Engineer: The target is a Roadblock/LAMTOR2 domain-containing protein from Gammaproteobacteria: MSTTCQDEIRSILRLLKTSTQSDIIGACVVSTDGYLMASQMSTEIDGDRFSSMCASLLALARQMLTEVDIGEMQQVMVMGSNGISVLTYAGQNSVLALTTSPKAIQGRVLMESKRAAREIRRILEGDE

The starting design is a 90-residue minibinder: SMPEDIERFKRVVRRYIRARKAEQAANGEEGDEEALKPLLTLIQFGDDKYALLLVSNEGKALESLPSNSLDTVETIMNALRAEIEEEVAQ

The two are predicted to dock like this:
Amino acid sequence: MSTTCQDEIRSILRLLKTSTQSDIIGACVVSTDGYLMASQMSTEIDGDRFSSMCASLLALARQMLTEVDIGEMQQVMVMGSNGISVLTYAGQNSVLALTTSPKAIQGRVLMESKRAAREIRRILEGDE
Amino acid sequence: SMPEDIERFKRVVRRYIRARKAEQAANGEEGDEEALKPLLTLIQFGDDKYALLLVSNEGKALESLPSNSLDTVETIMNALRAEIEEEVAQ
Repeated sequence: MSTTCQDEIRSILRLLKTSTQSDIIGACVVSTDGYLMASQMSTEIDGDRFSSMCASLLALARQMLTEVDIGEMQQVMVMGSNGISVLTYAGQNSVLALTTSPKAIQGRVLMESKRAAREIRRILEGDE
Repeated sequence: SMPEDIERFKRVVRRYIRARKAEQAANGEEGDEEALKPLLTLIQFGDDKYALLLVSNEGKALESLPSNSLDTVETIMNALRAEIEEEVAQ
């Protein structure tokens, strides 16, 4: 990934974090192979640990889809007592991962994640 | 119906957490409350296509509900989050 692409993606992640409506604590883009591609995390969050957790959640979601045979996953959201994690495909080979406070409005987080993932896809994959 | 779906999921939540508490007690692993909790998971697989999944800590689907309504899924997830916390605290 080029330095220009990385800078553009970081700007998108920064804008997500500054949104007061989605209560986003951290955001990153991870390859489906588990490599961190871009990150905007708070200083309290270990980026390598977060990337590892995203890869684990993605693997779990793929396993669940195999069991149910529903189709291709676009987003997965996991709700916990301390926050919400959302993974959204940003093209064929990358995933936008967000964490939020537990008070975040789920529909807004899903919508914002999809919007940002679409812009990231455009940067990474260009013309289809 | 949504009330029936909520109650169905609540029964599965209660059953799962109680079984996990019994398992922890049998293995001498008491005190790890996060290990008791199932995962509340929403998967979107189309513009108006959602699935609510209740997932074990090992990745097994305990219960599922397809829905065309995000509002429905959100309502059920919020009710189940409350049920999970209440049951863990007992």

Where do they meet?

Analyst: The binder's first strand pairs with the target strand running from Q74 to G80. Its second strand lies against the target helix carrying M64, and its second helix reaches target M77, M79, Q106 and L110. All structures and outcomes here are computed predictions, untested by experiment.

Engineer: The first trial combines M77H and E85Q in the binder's second helix. Binder M77 rests on target M77 and M79, while E85 grazes target S81. How does the variant compare with the start?

Analyst: It is predicted to bind far more weakly, with no reliable placement on the target. A polar histidine probably suits the methionine patch poorly, though neither swap is tested alone.

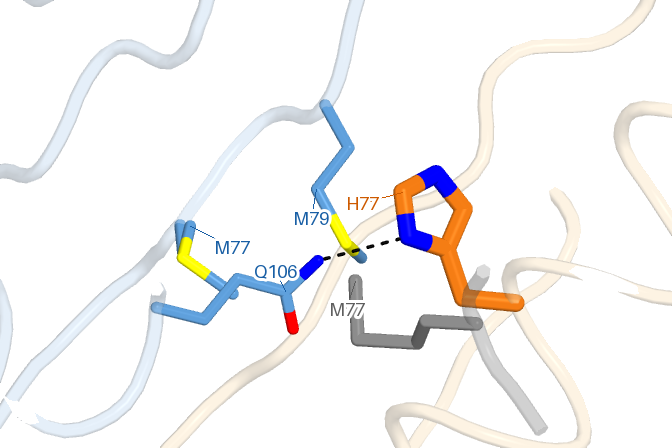
M77H near target M77, M79 and Q106, with the old side chain gray, the new one orange and target residues blue. Each close-up shows one of several predicted models, with close polar atoms joined by dashes; some don't hold up in repeat predictions, and the text doesn't count them.

Engineer: Binder E74, on the same helix, contacts target Q106 and hydrogen-bonds to the backbone of G107. Which direction does binding move with E74D?

Analyst: Sharply downward in the prediction, and the bound arrangement becomes uncertain. Aspartate keeps the charge but is a carbon shorter, so it may fall short of those partners.

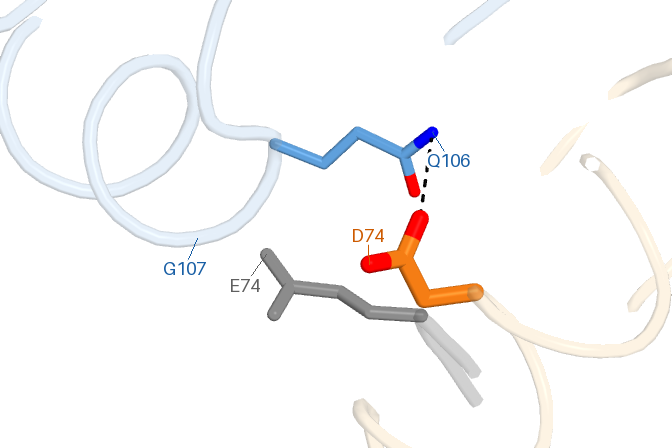
E74D with target Q106 and G107.

Engineer: F45, on the binder's first strand, leans on target I70. True or false: F45M binds less tightly than the incumbent, our best design so far.

Analyst: True, as modelled. Methionine reaches target L65, I70 and E72, and binder Q44 gains contact with target Q75. These contacts don't explain the decline.

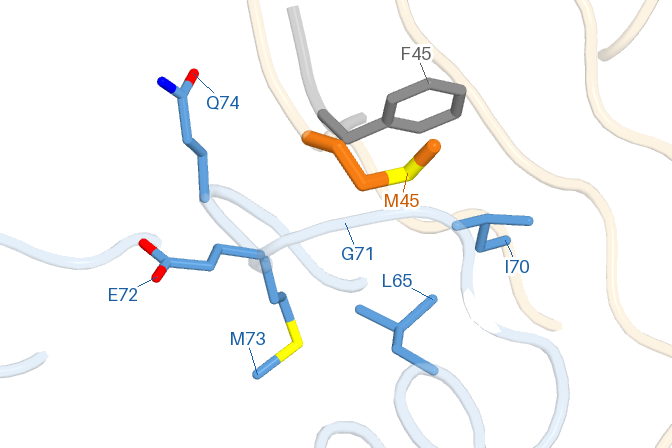
F45M with target L65, I70 and E72.

Engineer: Binder V55, on the second strand, sits against target M64. Describe how V55L binds.

Analyst: More weakly than the incumbent, by prediction, and without a dependable pose. Leucine may crowd the target helix, or support the strand less well than beta-branched valine.

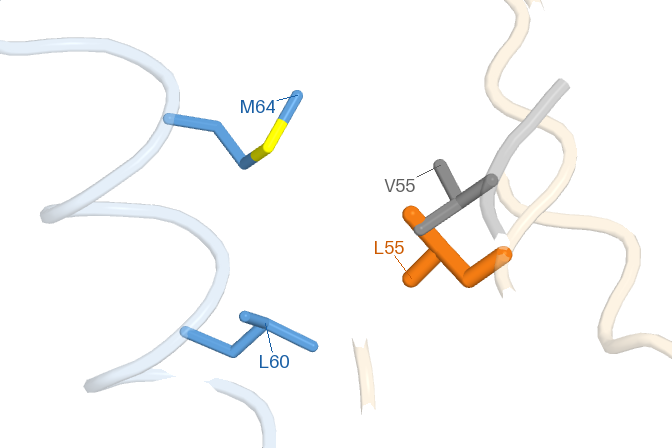
V55L with target L60 and M64.

Engineer: R81, in the binder's second helix, lies on target M79 and hydrogen-bonds to the backbone of P102. Which way does R81F take binding?

Analyst: Steeply down in the computation, which settles on no clear complex. Phenylalanine offers packing but no side-chain hydrogen bond, and this spot probably needs both.

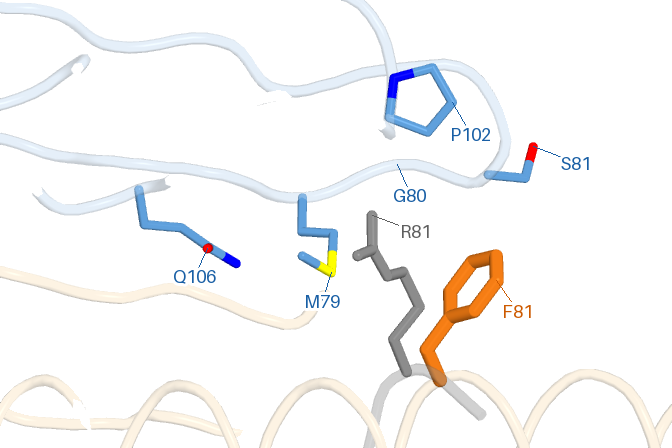
R81F with target M79, G80 and P102.

Engineer: Binder L42 pairs its backbone with target M77 and nestles against target M77 and L110. True or false: L42M weakens binding.

Analyst: False; predicted binding tightens, and this variant replaces the start as incumbent. Methionine keeps the same partners, and binder Q44 gains a hydrogen bond to target Q74. A flexible, unbranched chain may fit this hydrophobic surface more comfortably.

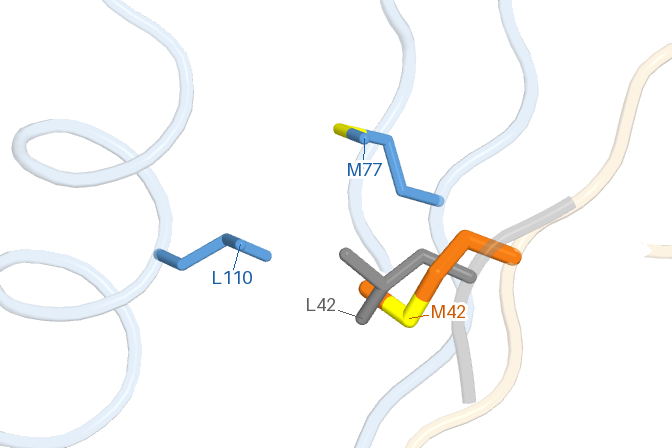
L42M with target M77 and L110.

Engineer: G59, in a binder loop, only brushes target L60 and M64. How does G59N compare?

Analyst: It is expected to bind more tightly and is carried forward. Asparagine makes only faint contact with target L60, so the interface offers little explanation. An effect on loop shape is possible.

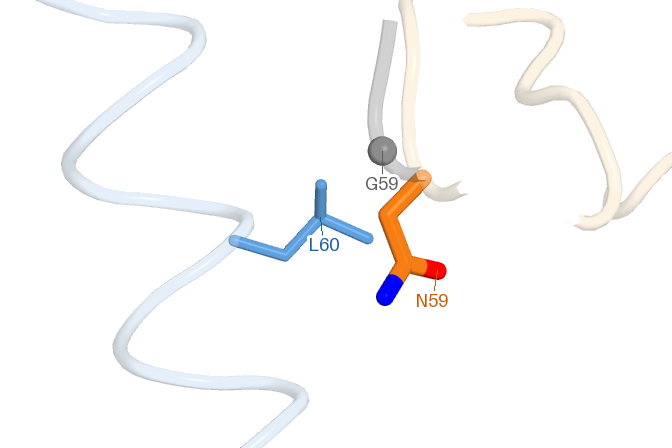
G59N with target L60.

Engineer: Binder I43, in the pairing strand, touches target M73 and V76. Where does binding go with I43T?

Analyst: Far downward, according to the prediction, with no trustworthy pose. Threonine keeps the branching but is smaller and carries a hydroxyl, probably a poor match for those nonpolar neighbours.

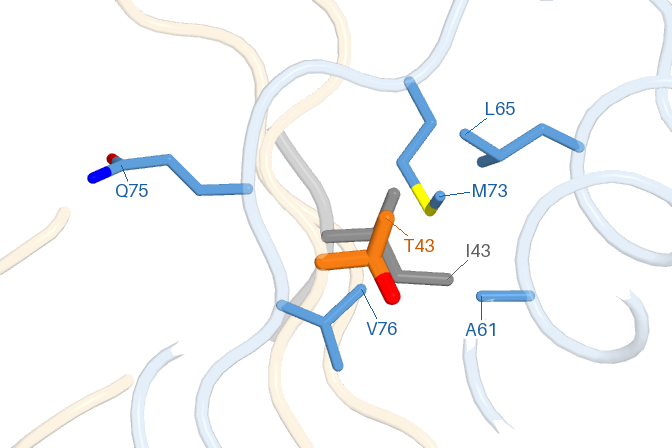
I43T with target A61, L65, M73 and V76.

Engineer: Binder Q44 pairs with the backbone of target Q74 and Q75, rests against Q74, and also hydrogen-bonds to Q74 and K114. True or false: Q44D binds less tightly.

Analyst: True in the prediction. Aspartate keeps the backbone pairing, touches target Q75 and forms a salt bridge with K114, but loses the additional bond to Q74. The charge pair may not repay that loss and the cost of shedding water.

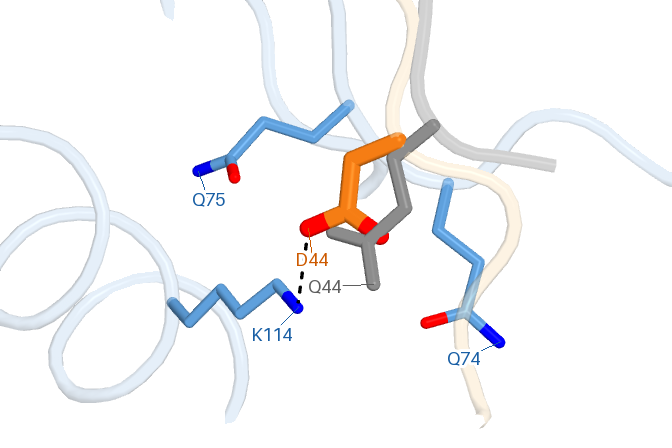
Q44D with target Q74, Q75 and K114.

Engineer: The next trial combines Q44D, replacing that same glutamine, with A61V at a binder loop position lacking steady target contact. How does the pair bind?

Analyst: More weakly than the incumbent, as computed. Aspartate makes the same contacts again, valine meets target E67, and binder F45 gains target G71, E72 and M73. The added packing apparently cannot offset the aspartate, and neither swap is kept.

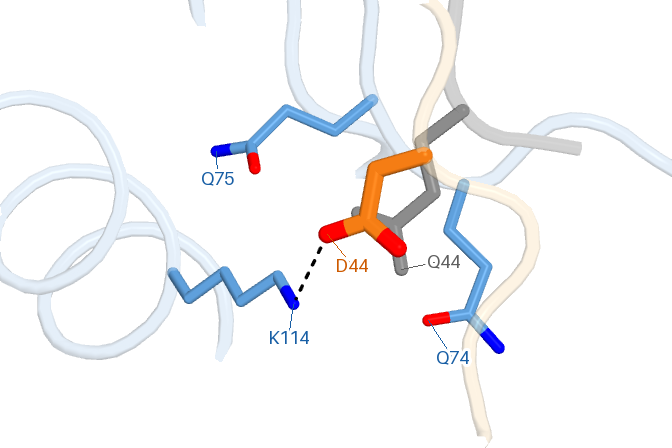
Q44D in the paired trial, with target Q74, Q75 and K114.

Engineer: T41, on the binder's first strand, skims target V76, M77 and V78. Which direction does binding move with T41I?

Analyst: Upward in the model, so it joins L42M and G59N in the incumbent. Isoleucine settles on target V78, which binder L39 releases, and binder E85 meets target S81. A strand-friendly hydrophobic side chain likely suits this nonpolar stretch better than a hydroxyl.

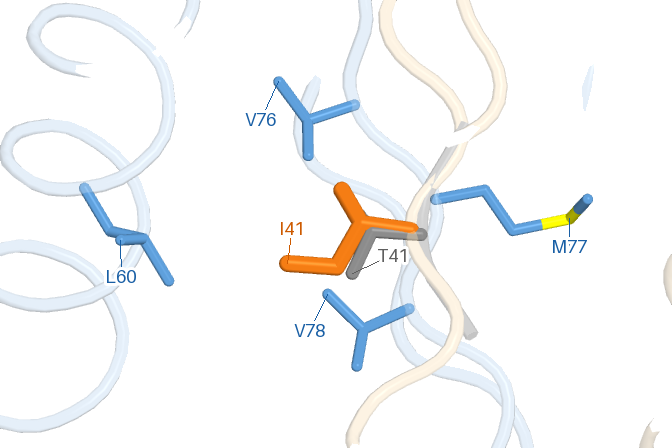
T41I with target L60, V76, M77 and V78.

Engineer: Binder M42 contacts target M77 and L110. True or false: M42V loosens binding.

Analyst: True, and the predicted loss is large. Valine keeps the backbone pairing and packing with target M77 but misses L110, while binder Q44 loses its side-chain bonds to target Q74 and K114. Valine seems too short, with effects spreading along the strand.

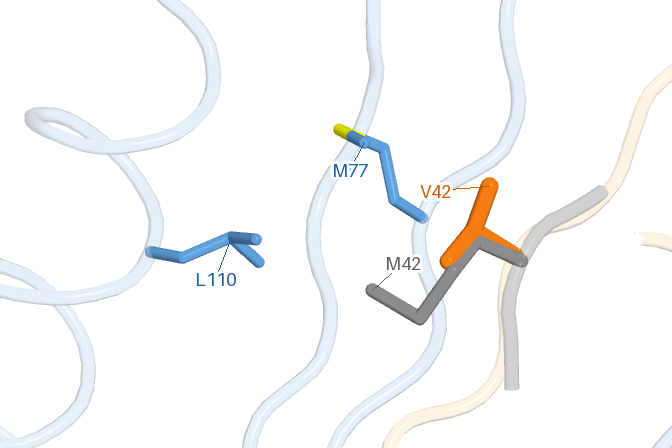
M42V with target M77 and L110.

Engineer: Now take A51L with E74L. Binder A51, on the second strand, has no stable target contact; E74 touches target Q106 and bonds to the G107 backbone. Describe the result.

Analyst: The variant is predicted to bind more tightly, and both swaps stay. Binder L74 lies against target M77, Q106 and L110, while L51 only grazes target L65. Binder N78 gains contact with target M79, and R81 bonds to the target's G80 backbone. Binder K37, I41 and M42 let go of target S81, V78 and L110, respectively. Leucine at 74 may replace the lost hydrogen bond with hydrophobic packing, as aspartate could not, but neither swap can be credited alone.

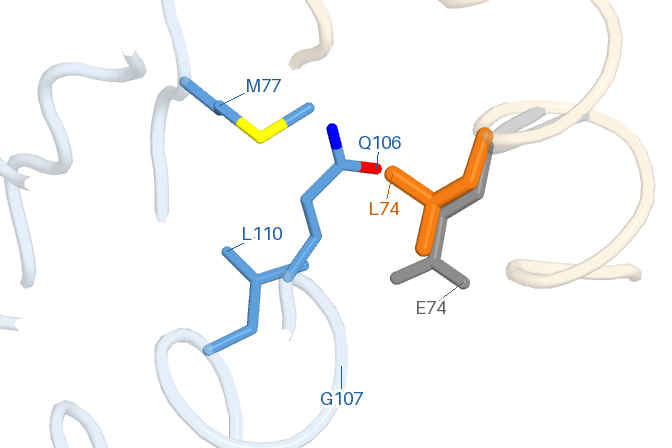
E74L with target M77, Q106, G107 and L110.

Engineer: Binder M42 now has target M77 as its partner for both packing and backbone pairing. Which way does M42R move binding?

Analyst: Downward, by prediction. Arginine retains those contacts, reaches target L110 and hydrogen-bonds to Q75, while binder K37 and E85 bond to target S81. However, binder I43, M77 and R81 lose target V76, M77 and G80, respectively. Accommodating a long, charged side chain may disturb the surrounding fit.

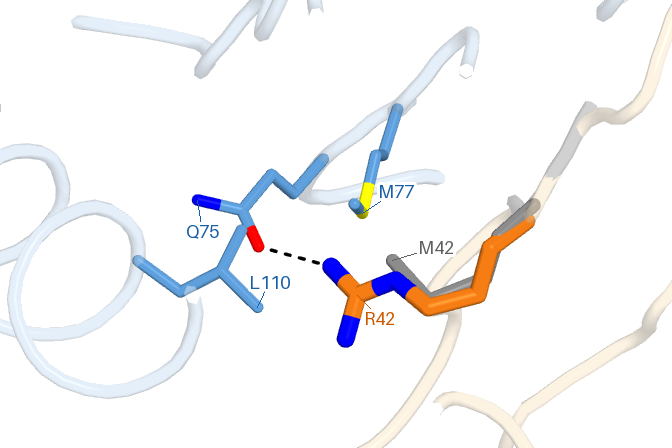
M42R with target Q75, M77 and L110.

Engineer: Binder Q44 still pairs with the target strand and bonds to target Q74 and K114. True or false: Q44Y binds less tightly.

Analyst: False; modelled binding is roughly equal, so the incumbent stays. Tyrosine keeps the backbone pairing and lies against target Q75 and K114. Binder M42 regains target L110, and F45 meets target G71 and M73. Packing plausibly compensates for the lost side-chain hydrogen bonds.

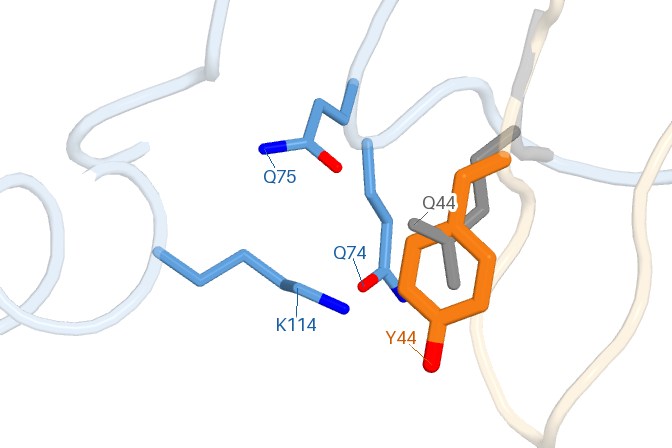
Q44Y with target Q74, Q75 and K114.

Engineer: In this incumbent, binder F45 has only glancing contact with target L65, V68, E72 and M73. How does F45V compare?

Analyst: It is predicted to bind about as well, and F45 is retained. Valine rests on target L65 and I70, suggesting the ring is dispensable here. Methionine fared worse in the starting design, though, so hydrophobic residues may not be interchangeable.

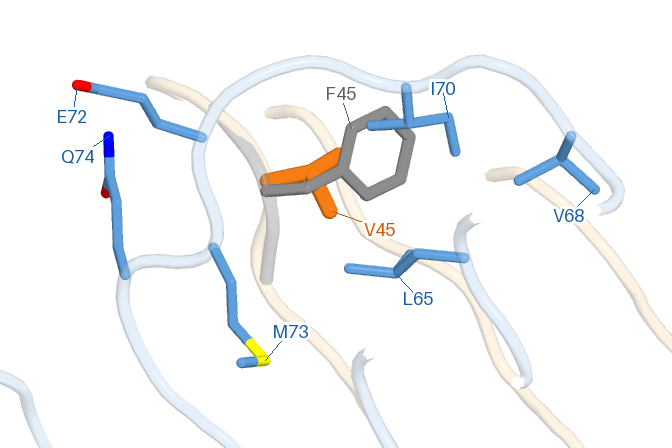
F45V with target L65, V68, I70, E72 and M73.

Engineer: Which design ranks best overall?

Analyst: The one carrying T41I, L42M, A51L, G59N and E74L, predicted to bind far more tightly than the start: SMPEDIERFKRVVRRYIRARKAEQAANGEEGDEEALKPLLIMIQFGDDKYLLLLVSNENKALESLPSNSLDTVLTIMNALRAEIEEEVAQ

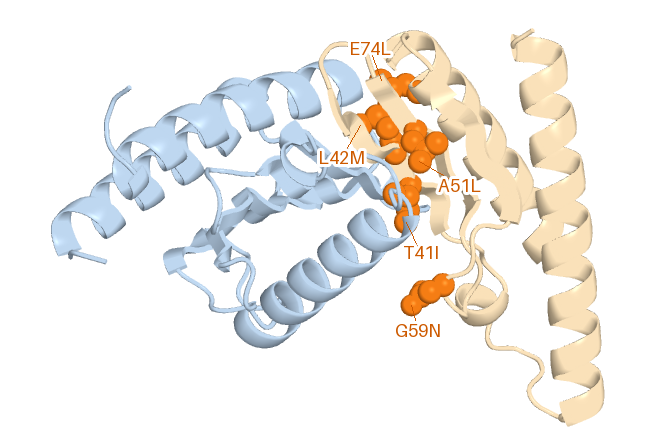
The whole final complex, with the target pale blue, the binder pale orange and side chains differing from the start as orange spheres.

Engineer: What does this target want from a binder?

Analyst: The predictions favor a strand whose positions 40, 42 and 44 pair with the backbone of target M79, M77, Q75 and Q74. Its middle works best hydrophobic, with isoleucine at 41 and 43 and flexible methionine at 42. Binder position 44 accepts glutamine or tyrosine, and 45 phenylalanine or valine. Near target L60, the preference is for valine at binder 55 and asparagine at 59.

On the binder's second helix, the predictions favor M77 against the target's methionines, R81 for both packing and hydrogen bonding, and L74, tested only alongside L51. They argue against polar or charged replacements at binder 42 and 43, valine at 42, leucine at 55, aspartate at 44 or 74, phenylalanine at 81, and probably methionine at 45 and histidine at 77. An added salt bridge or extra contacts do not by themselves mean tighter predicted binding.